The target is a bacterial endonuclease/exonuclease/phosphatase domain-containing protein.

Target sequence: MKTFYYIIYYFPNGQKDEIRLQYKLDFYDDLLPIINEQVESGNNVIVTGDWNTAHRPIDLARPKENINTSGFMPIEREKLDIYVSEGWVDTFRLFHSEPDRYSWWTYRFGARERNVGWRIDYFFINKDMVDLCIDADIHHDVLGSDHCPVSLILDI

Starting binder: MSRLRVELGREAPALPVAPDEPPTLRLPADPDEPPQVVEPDGAPRPLPPDAGVVRFDDRGRVVR

Here is the predicted structure of the unmutated complex.
């Protein structure tokens, strides 16, 4: 029987300086072997939290304007590409291919009302768990924070 | 086998749960608040015996 590990990750905040960026990139690099080892040990692993990075252009409202902005730089996105190449599955995209679905909006400029947002909160699972996934969603209508809730439904 | 909903609540209010939805494992942003499984009627229940939760802070350290 596999053991599930439920992991909440609060990745380093994307302050725009080299020290903070490198700290985020190092965390992605350090985490990957830890979660891979758990999968190799026979466990099912759910990795979640604020990844503070929009993976692909579909994951933010203004991709062209933000190519040099923390949270959408190629060097950050390439870390997520590595996770996917190693068998980590972005569960939201198993169920949703549509644009304009975000989990975070700046409080400034009326961004939320205009849906100028970013999808930066993820549930990743190892590929062996895909058949256990029933649904994944973003709950943009729940107010009270600059992030909205995200959810995953599993048959376990 | 049963269904479990997992919700990441970064300082947002908990989602309302409809009566026919599965129990929810809530993963709160506050590190002092433990993860908890909640039935649709709000009643708490223990984590499944084969599940564990490991939390990291924003500096990459394990927080219990």
């Amino acid at each position: 029987m596999k053991t599930f590990y439920y992991i909440i990750y609060y990745f380093p905040n994307g302050q725009k300086d080299e020290i903070r960026l490198q700290y985020k990139l190092d965390f992605y690099d350090d985490l990957l072997p830890i979660i891979n080892e758990q999968v190799e040990s026979g466990n099912n692993v759910i990795v979640t939290g604020d990844w503070n990075t929009a993976h692909r252009p579909i994951d933010l409202a203004r991709p062209k304007e933000n190519i040099n902005t923390s949270g959408f730089m190629p060097i950050e996105r390439e870390k997520l590409d590595i996770y996917v190449s190693e068998g980590w599955v972005d569960t939201f995209r198993l169920f949703h291919s549509e644009p304009d679905r975000y989990s975070w909006w700046t409080y400034r400029f009326g961004a939320r009302e205009r849906n100028v947002g970013w999808r930066i909160d993820y549930f990743f699972i190892n590929k062996d768990m895909v058949d256990l996934c029933i649904d994944a969603d973003i709950h943009h209508d729940v107010l009270g924070s600059d992030h909205c809730p995200v959810s995953l439904i599993l048959d376990i | 086998m049963s269904r479990l909903r997992v919700e990441l609540g970064r300082e947002a209010p908990a989602l309302p749960v409809a009566p026919d939805e599965p129990p929810t494992l809530r993963l709160p942003a506050d590190p002092d608040e433990p993860p908890q499984v909640v039935e649709p009627d709000g009643a708490p229940r223990p984590l499944p015996p084969d599940a564990g939760v490991v939390r990291f802070d924003d500096r990459g350290r394990v927080v219990r």

All structures and binding effects here are computed, and only experiments could confirm them.

## Step 1: Two strands

What do the binder swaps R5Q and G52S do? R5, in the first strand, rests against target I153, while G52, in the fifth, shares a backbone hydrogen bond with target F4.

Result: The variant scores level with the starting design, which remains the incumbent. Q5 touches target S151 and I153. S52 meets target F4 and Y6 and pairs its backbone with Y5 and I7, but this rearrangement brings no net gain.

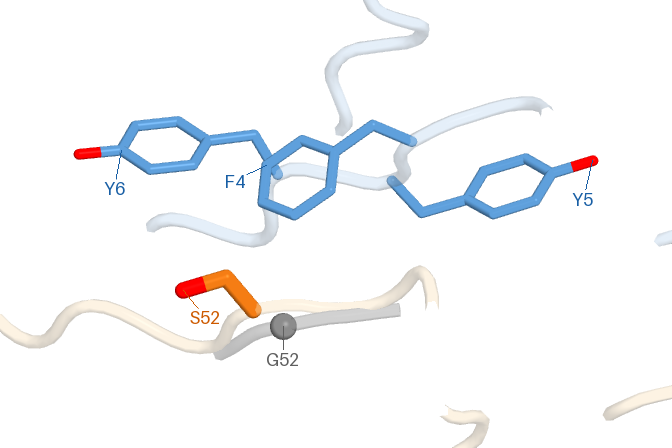
G52S beside target F4, Y5 and Y6, with the old side chain gray, the new one orange and target residues blue. The close-ups each come from a single predicted structure, whose polar contacts are dashed; the description keeps to bonds found in a majority of the models.

## Step 2: Along the first strand

How does the binder take S2D with L8A? S2 forms a backbone hydrogen bond with target I156. L8 does the same with target V150 and lies against G49, F123 and V150.

Result: The modelled interface improves, and both swaps carry forward. The backbone bonds survive, and A8 sits against target T48 and F123. Binder E11, A12 and F56 gain contacts with target S145, H147 and L31, respectively. A smaller side chain may let the strand settle closer, though D2 could also contribute.

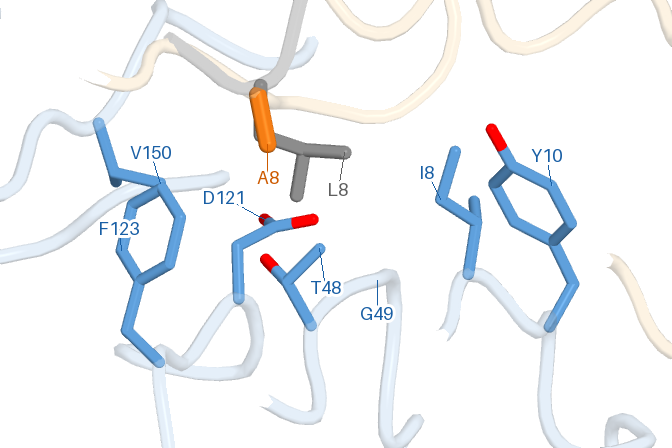
L8A among target T48, G49, F123 and V150.

## Step 3: Strand neighbors

What happens with E7K and A8F? Binder E7 only grazes target F123, V150 and S151, while A8 contacts T48 and F123.

Result: This pair ranks far worse than the incumbent, with no reliable placement on the target. Phenylalanine may crowd the space around A8, and the charge reversal next door is another suspect.

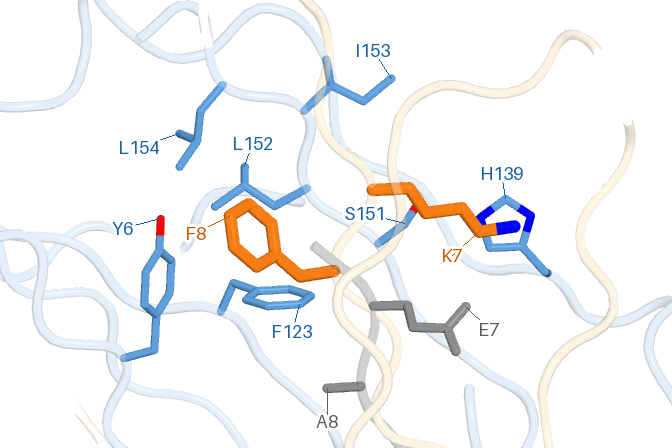
A8F and E7K, overlaid on the incumbent's pose, near target F123, S151 and L152.

## Step 4: A binder loop

Where do L27A and A29M lead? Binder L27 leans on target Y6 and I8, and A29 on target Y10.

Result: The swaps are expected to hurt greatly, and the binding pose becomes uncertain. Shortening L27 probably removes useful hydrophobic cover, while methionine may be too long to fit beside the target's Y10.

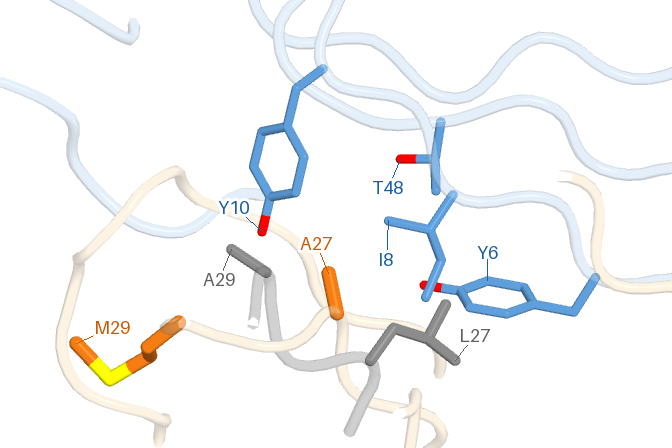
L27A and A29M with target Y6, I8 and Y10.

## Step 5: Separate loops

What comes of P13M and R59W? Binder P13 lies along target V142, G144 and S145, and R59 touches target Y23.

Result: The variant scores below the incumbent. M13 contacts target V142, L143 and G144, and W59 reaches R20 as well as Y23. However, binder E11 loses its hydrogen bond to target S145, and A12 leaves target H147 and C148. Proline's rigidity may have helped hold that loop in place.

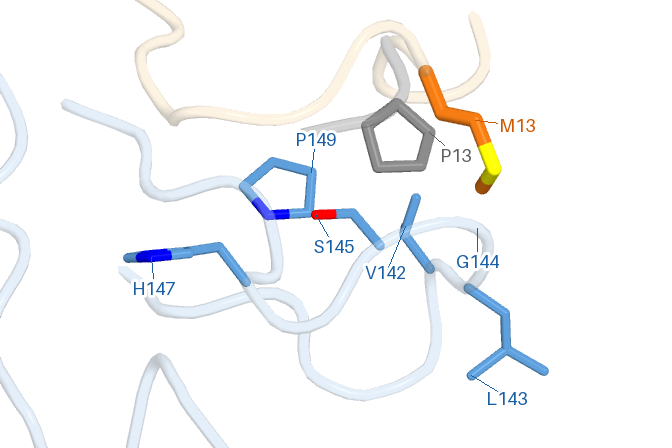
P13M beside target V142, L143, G144 and S145.

## Step 6: Positions 8 and 60

How do A8M and G60V fare? Binder A8 sits against target T48 and F123, whereas G60 just brushes target F27.

Result: The modelled interface deteriorates sharply, leaving no dependable pose. Together with A8F, this suggests limited room at position 8, although the original leucine was accommodated. Valine could also strain a loop conformation that glycine allows.

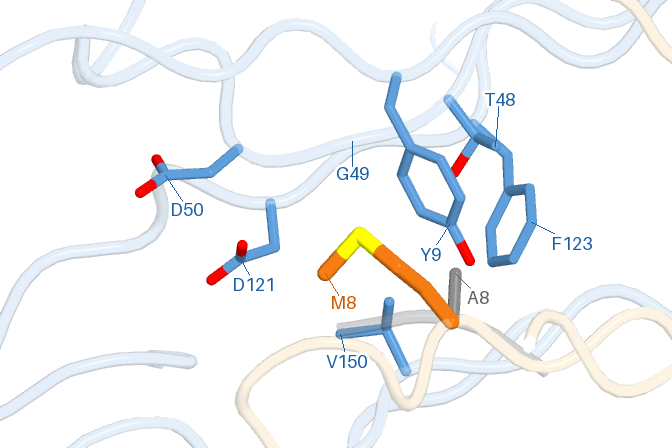
A8M among target T48, G49, F123 and V150.

## Step 7: Across the binder

What is the effect of D2T, R5Y and L25A? Binder D2 bonds through its backbone to target I156, R5 touches target S151 and I153, and L25 rests on target Y6.

Result: The trio ranks far worse, and the binder cannot be placed with confidence. Lost hydrophobic contact at 25 or an awkward ring at 5 could be responsible, but the swaps cannot be separated.

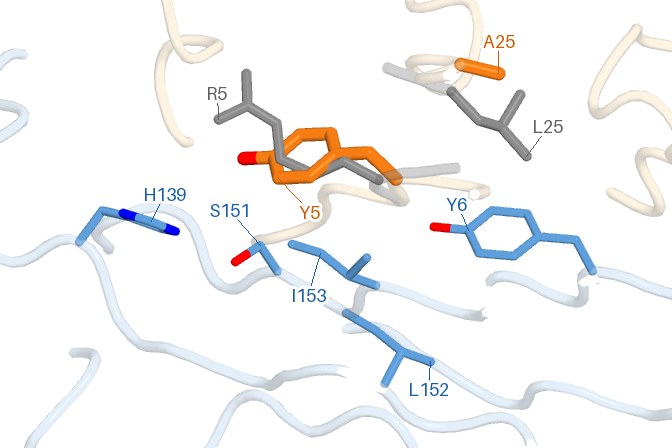
R5Y and L25A near target Y6, H139, S151 and I153.

## Step 8: Charged strand residues

What follows from E7R and R55K? Binder E7 makes light contact around target V150, and R55 lies against target I8.

Result: The design scores far below the incumbent and lacks a settled pose. Since R55K preserves charge, and E7K was also part of a steep drop, positive charge at 7 is a plausible culprit. E7's sparse contacts do not explain why.

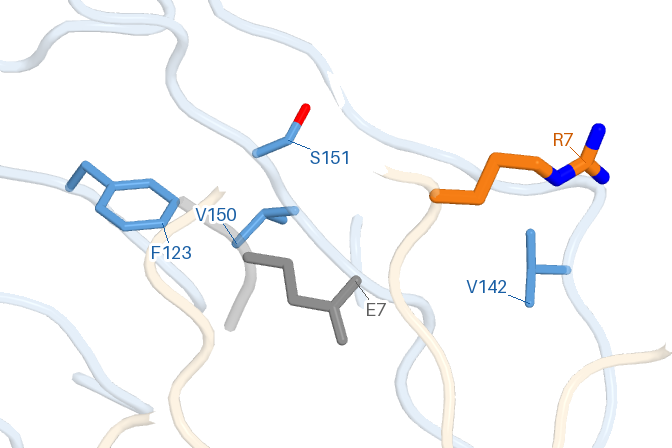
E7R, overlaid on the incumbent's pose, near target F123, V150 and S151.

## Step 9: Polar loop residues

How does the binder respond to E11R and R59N? E11 has a backbone-mediated hydrogen bond with target S145, and R59 rests against target Y23.

Result: These swaps are expected to help, and both join the incumbent. R11 keeps the S145 bond and adds a salt bridge to target D146, while N59 gains a backbone-mediated hydrogen bond with Y23. Replacing a negative charge with a positive one beside an aspartate is a likely benefit.

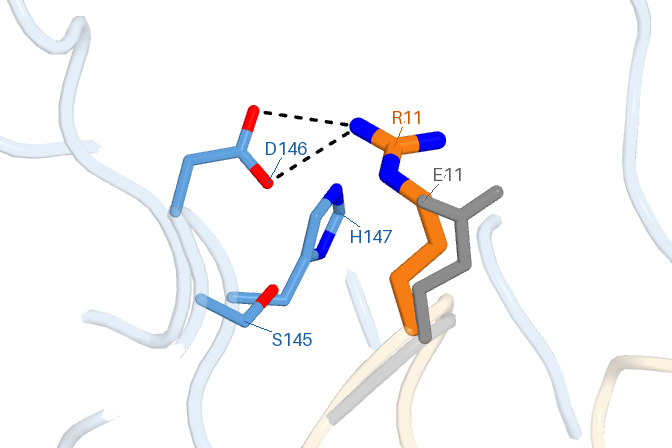
E11R beside target S145, D146 and H147.

## Step 10: Positions 18 and 59

What do A18D and N59R bring? Binder A18 has no lasting target contact, while N59 hydrogen-bonds to target Y23.

Result: The variant ranks far worse. D18 stays clear of the target, and R59 touches Y23 without the hydrogen bond. Binder R10 and A29 lose target Y10, and binder D50 loses its backbone pairing with target F4. Earlier incumbents carried R59, so D18 may share the blame through an indirect effect.

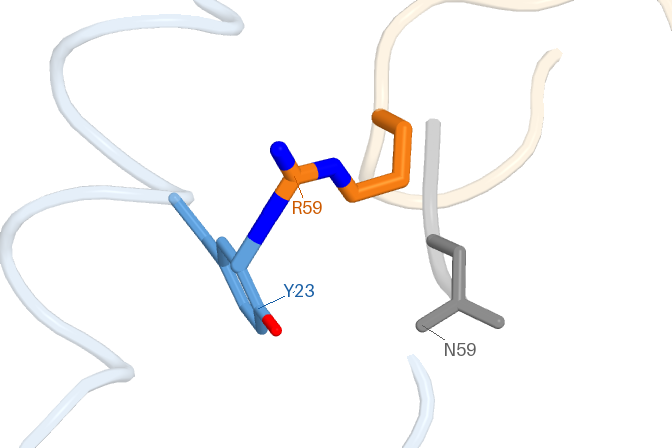
N59R beside target Y23, with the old binder overlaid on the new pose.

## Step 11: Scattered sites

What happens under M1R, A14F and G52L? Binder M1 touches target D155, A14 skims target V142, and G52 pairs its backbone with target F4 and Y6.

Result: The combination scores above the incumbent and replaces it. R1 stays against the acidic D155, F14 finds no steady partner, and L52 only brushes target Y5 and Y6. Elsewhere, binder R5 and R10 gain hydrogen bonds to target H139 and S145, and P13 reaches target L143, though A12 loses target H147. The benefit may therefore be indirect.

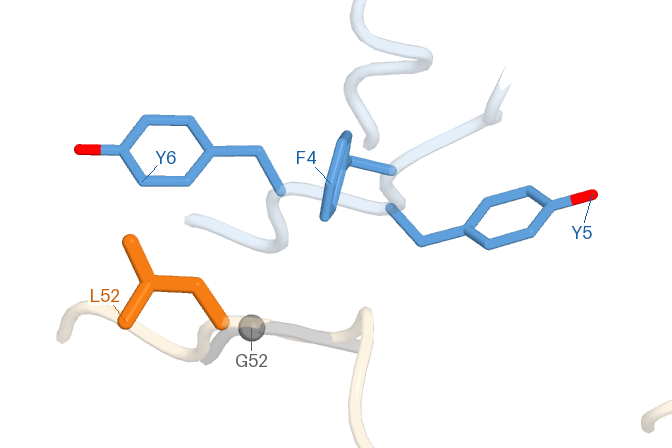
G52L next to target F4, Y5 and Y6.

## Step 12: The fifth strand

How do V54N and R55L play out? Binder V54 lightly touches target Y6, I7 and I8, and R55 has no steady contact in this incumbent.

Result: The pair is expected to hurt badly. N54 nevertheless pairs its backbone with target Y6, and L55 meets target I8, so the contacts do not explain the drop. One possibility is that asparagine supports a strand less well than valine.

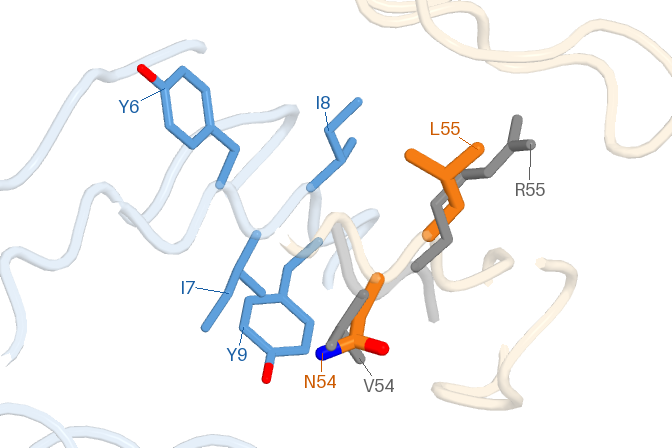
V54N and R55L along target Y6, I7, I8 and Y9.

## Step 13: Two aliphatic swaps

What changes with R11L and L25I? Binder R11 forms a salt bridge with target D146, while L25 currently has no stable target contact.

Result: The design falls far below the incumbent. L11 merely skims target G144 and S145, and I25 makes no steady contact. Binder R5 loses its bond to target H139, and L15 leaves target P149. New hydrogen bonds from binder D58 and N59 do not compensate. The missing salt bridge is a likely cost, consistent with step 9.

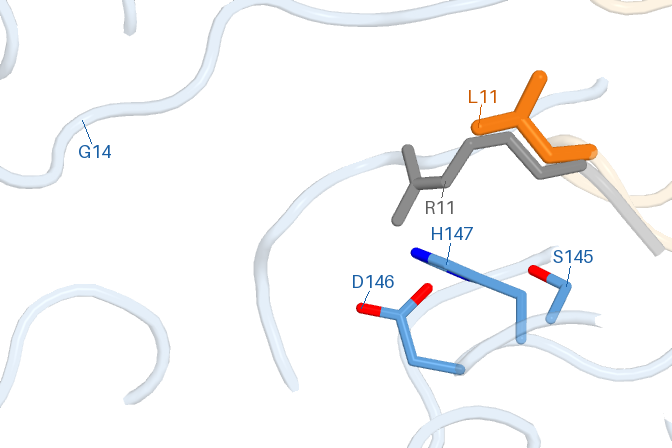
R11L near target S145, D146 and H147.

## Step 14: Strands and a loop

What results from V6T, R10S and R55I? Binder V6 touches target F123 and pairs with L152. R10 forms a salt bridge with target D50, lies against H147 and hydrogen-bonds to S145. R55 has no steady partner.

Result: The modelled interface deteriorates severely, and no trustworthy pose emerges. Serine lacks the reach and charge for R10's salt bridge, and threonine brings a hydroxyl to a hydrophobic contact. Either could matter, as could I55.

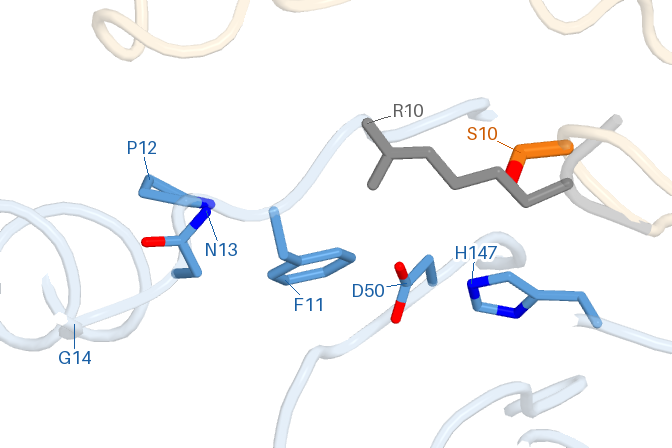
R10S near target D50 and H147.

## Step 15: Two acidic residues

Where do E21R and D50N leave the design? Binder E21 has no persistent target contact, and binder D50 rests against target F4.

Result: The variant ranks better and becomes the incumbent. R21 also lacks a steady partner, but N50 touches target M1, hydrogen-bonds to the backbone of K2 and pairs its own backbone with F4. Unlike aspartate, asparagine has a side chain that can donate a hydrogen bond, which may suit this exposed backbone.

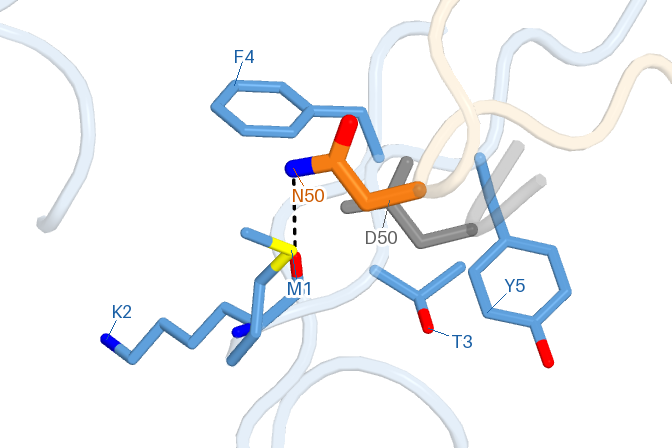
D50N beside target M1, K2, T3 and F4.

## Step 16: Loop positions

What do L27P, N50K and D58N do together? Binder L27 contacts target I8, N50 engages target M1, K2 and F4, and D58 grazes target Y10, Y23 and F27.

Result: They score far below the incumbent, with no convincing pose. Proline may distort the loop at 27, and lysine may not reproduce asparagine's short-range bonding.

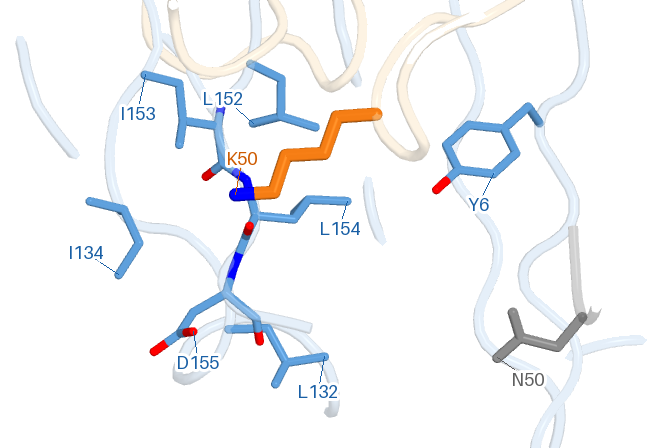
N50K, overlaid on the incumbent's pose, with target Y6, I153, L154 and D155 among the residues drawn.

## What the target wants

The best design comes from step 15 and carries M1R, S2D, L8A, E11R, A14F, E21R, D50N, G52L and R59N. It ranks far better than the start, with a confidently predicted interface.

Final binder: RDRLRVEAGRRAPFLPVAPDRPPTLRLPADPDEPPQVVEPDGAPRPLPPNALVVRFDDNGRVVR

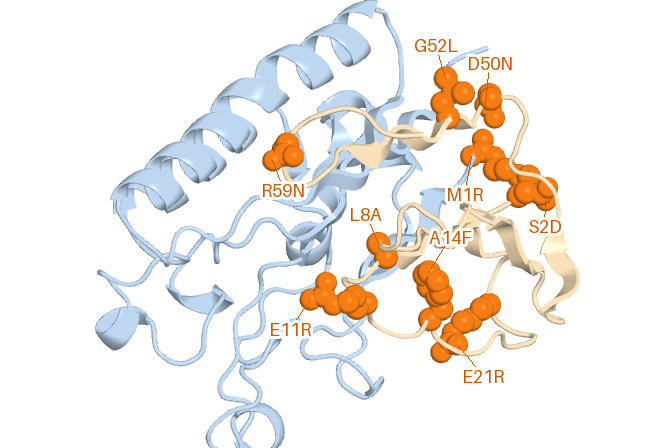
The final complex, with the target pale blue, the binder pale orange and changed side chains as orange spheres.

The predictions favor a binder that pairs with two stretches of target backbone. Binder positions 2, 4, 6 and 8 bond to target I156, L154, L152 and V150, while positions 50, 52, 54 and 56 follow target F4, Y6 and I8. Around this framework, they favor hydrophobic L4, V6, L25, L27, V54 and F56, a small alanine at 8, proline at 13 and asparagine at 50.

Arginine suits binder position 10, facing target D50, and position 5, near target H139. R11 and N59 also arrive with a gain, although their contacts are not steady in the final model.

The predictions argue against phenylalanine or methionine at binder position 8, positive charge at 7, trimming L25 or L27, and removing the arginines at 10 and 11. Because every step combines swaps, each preference remains an inference.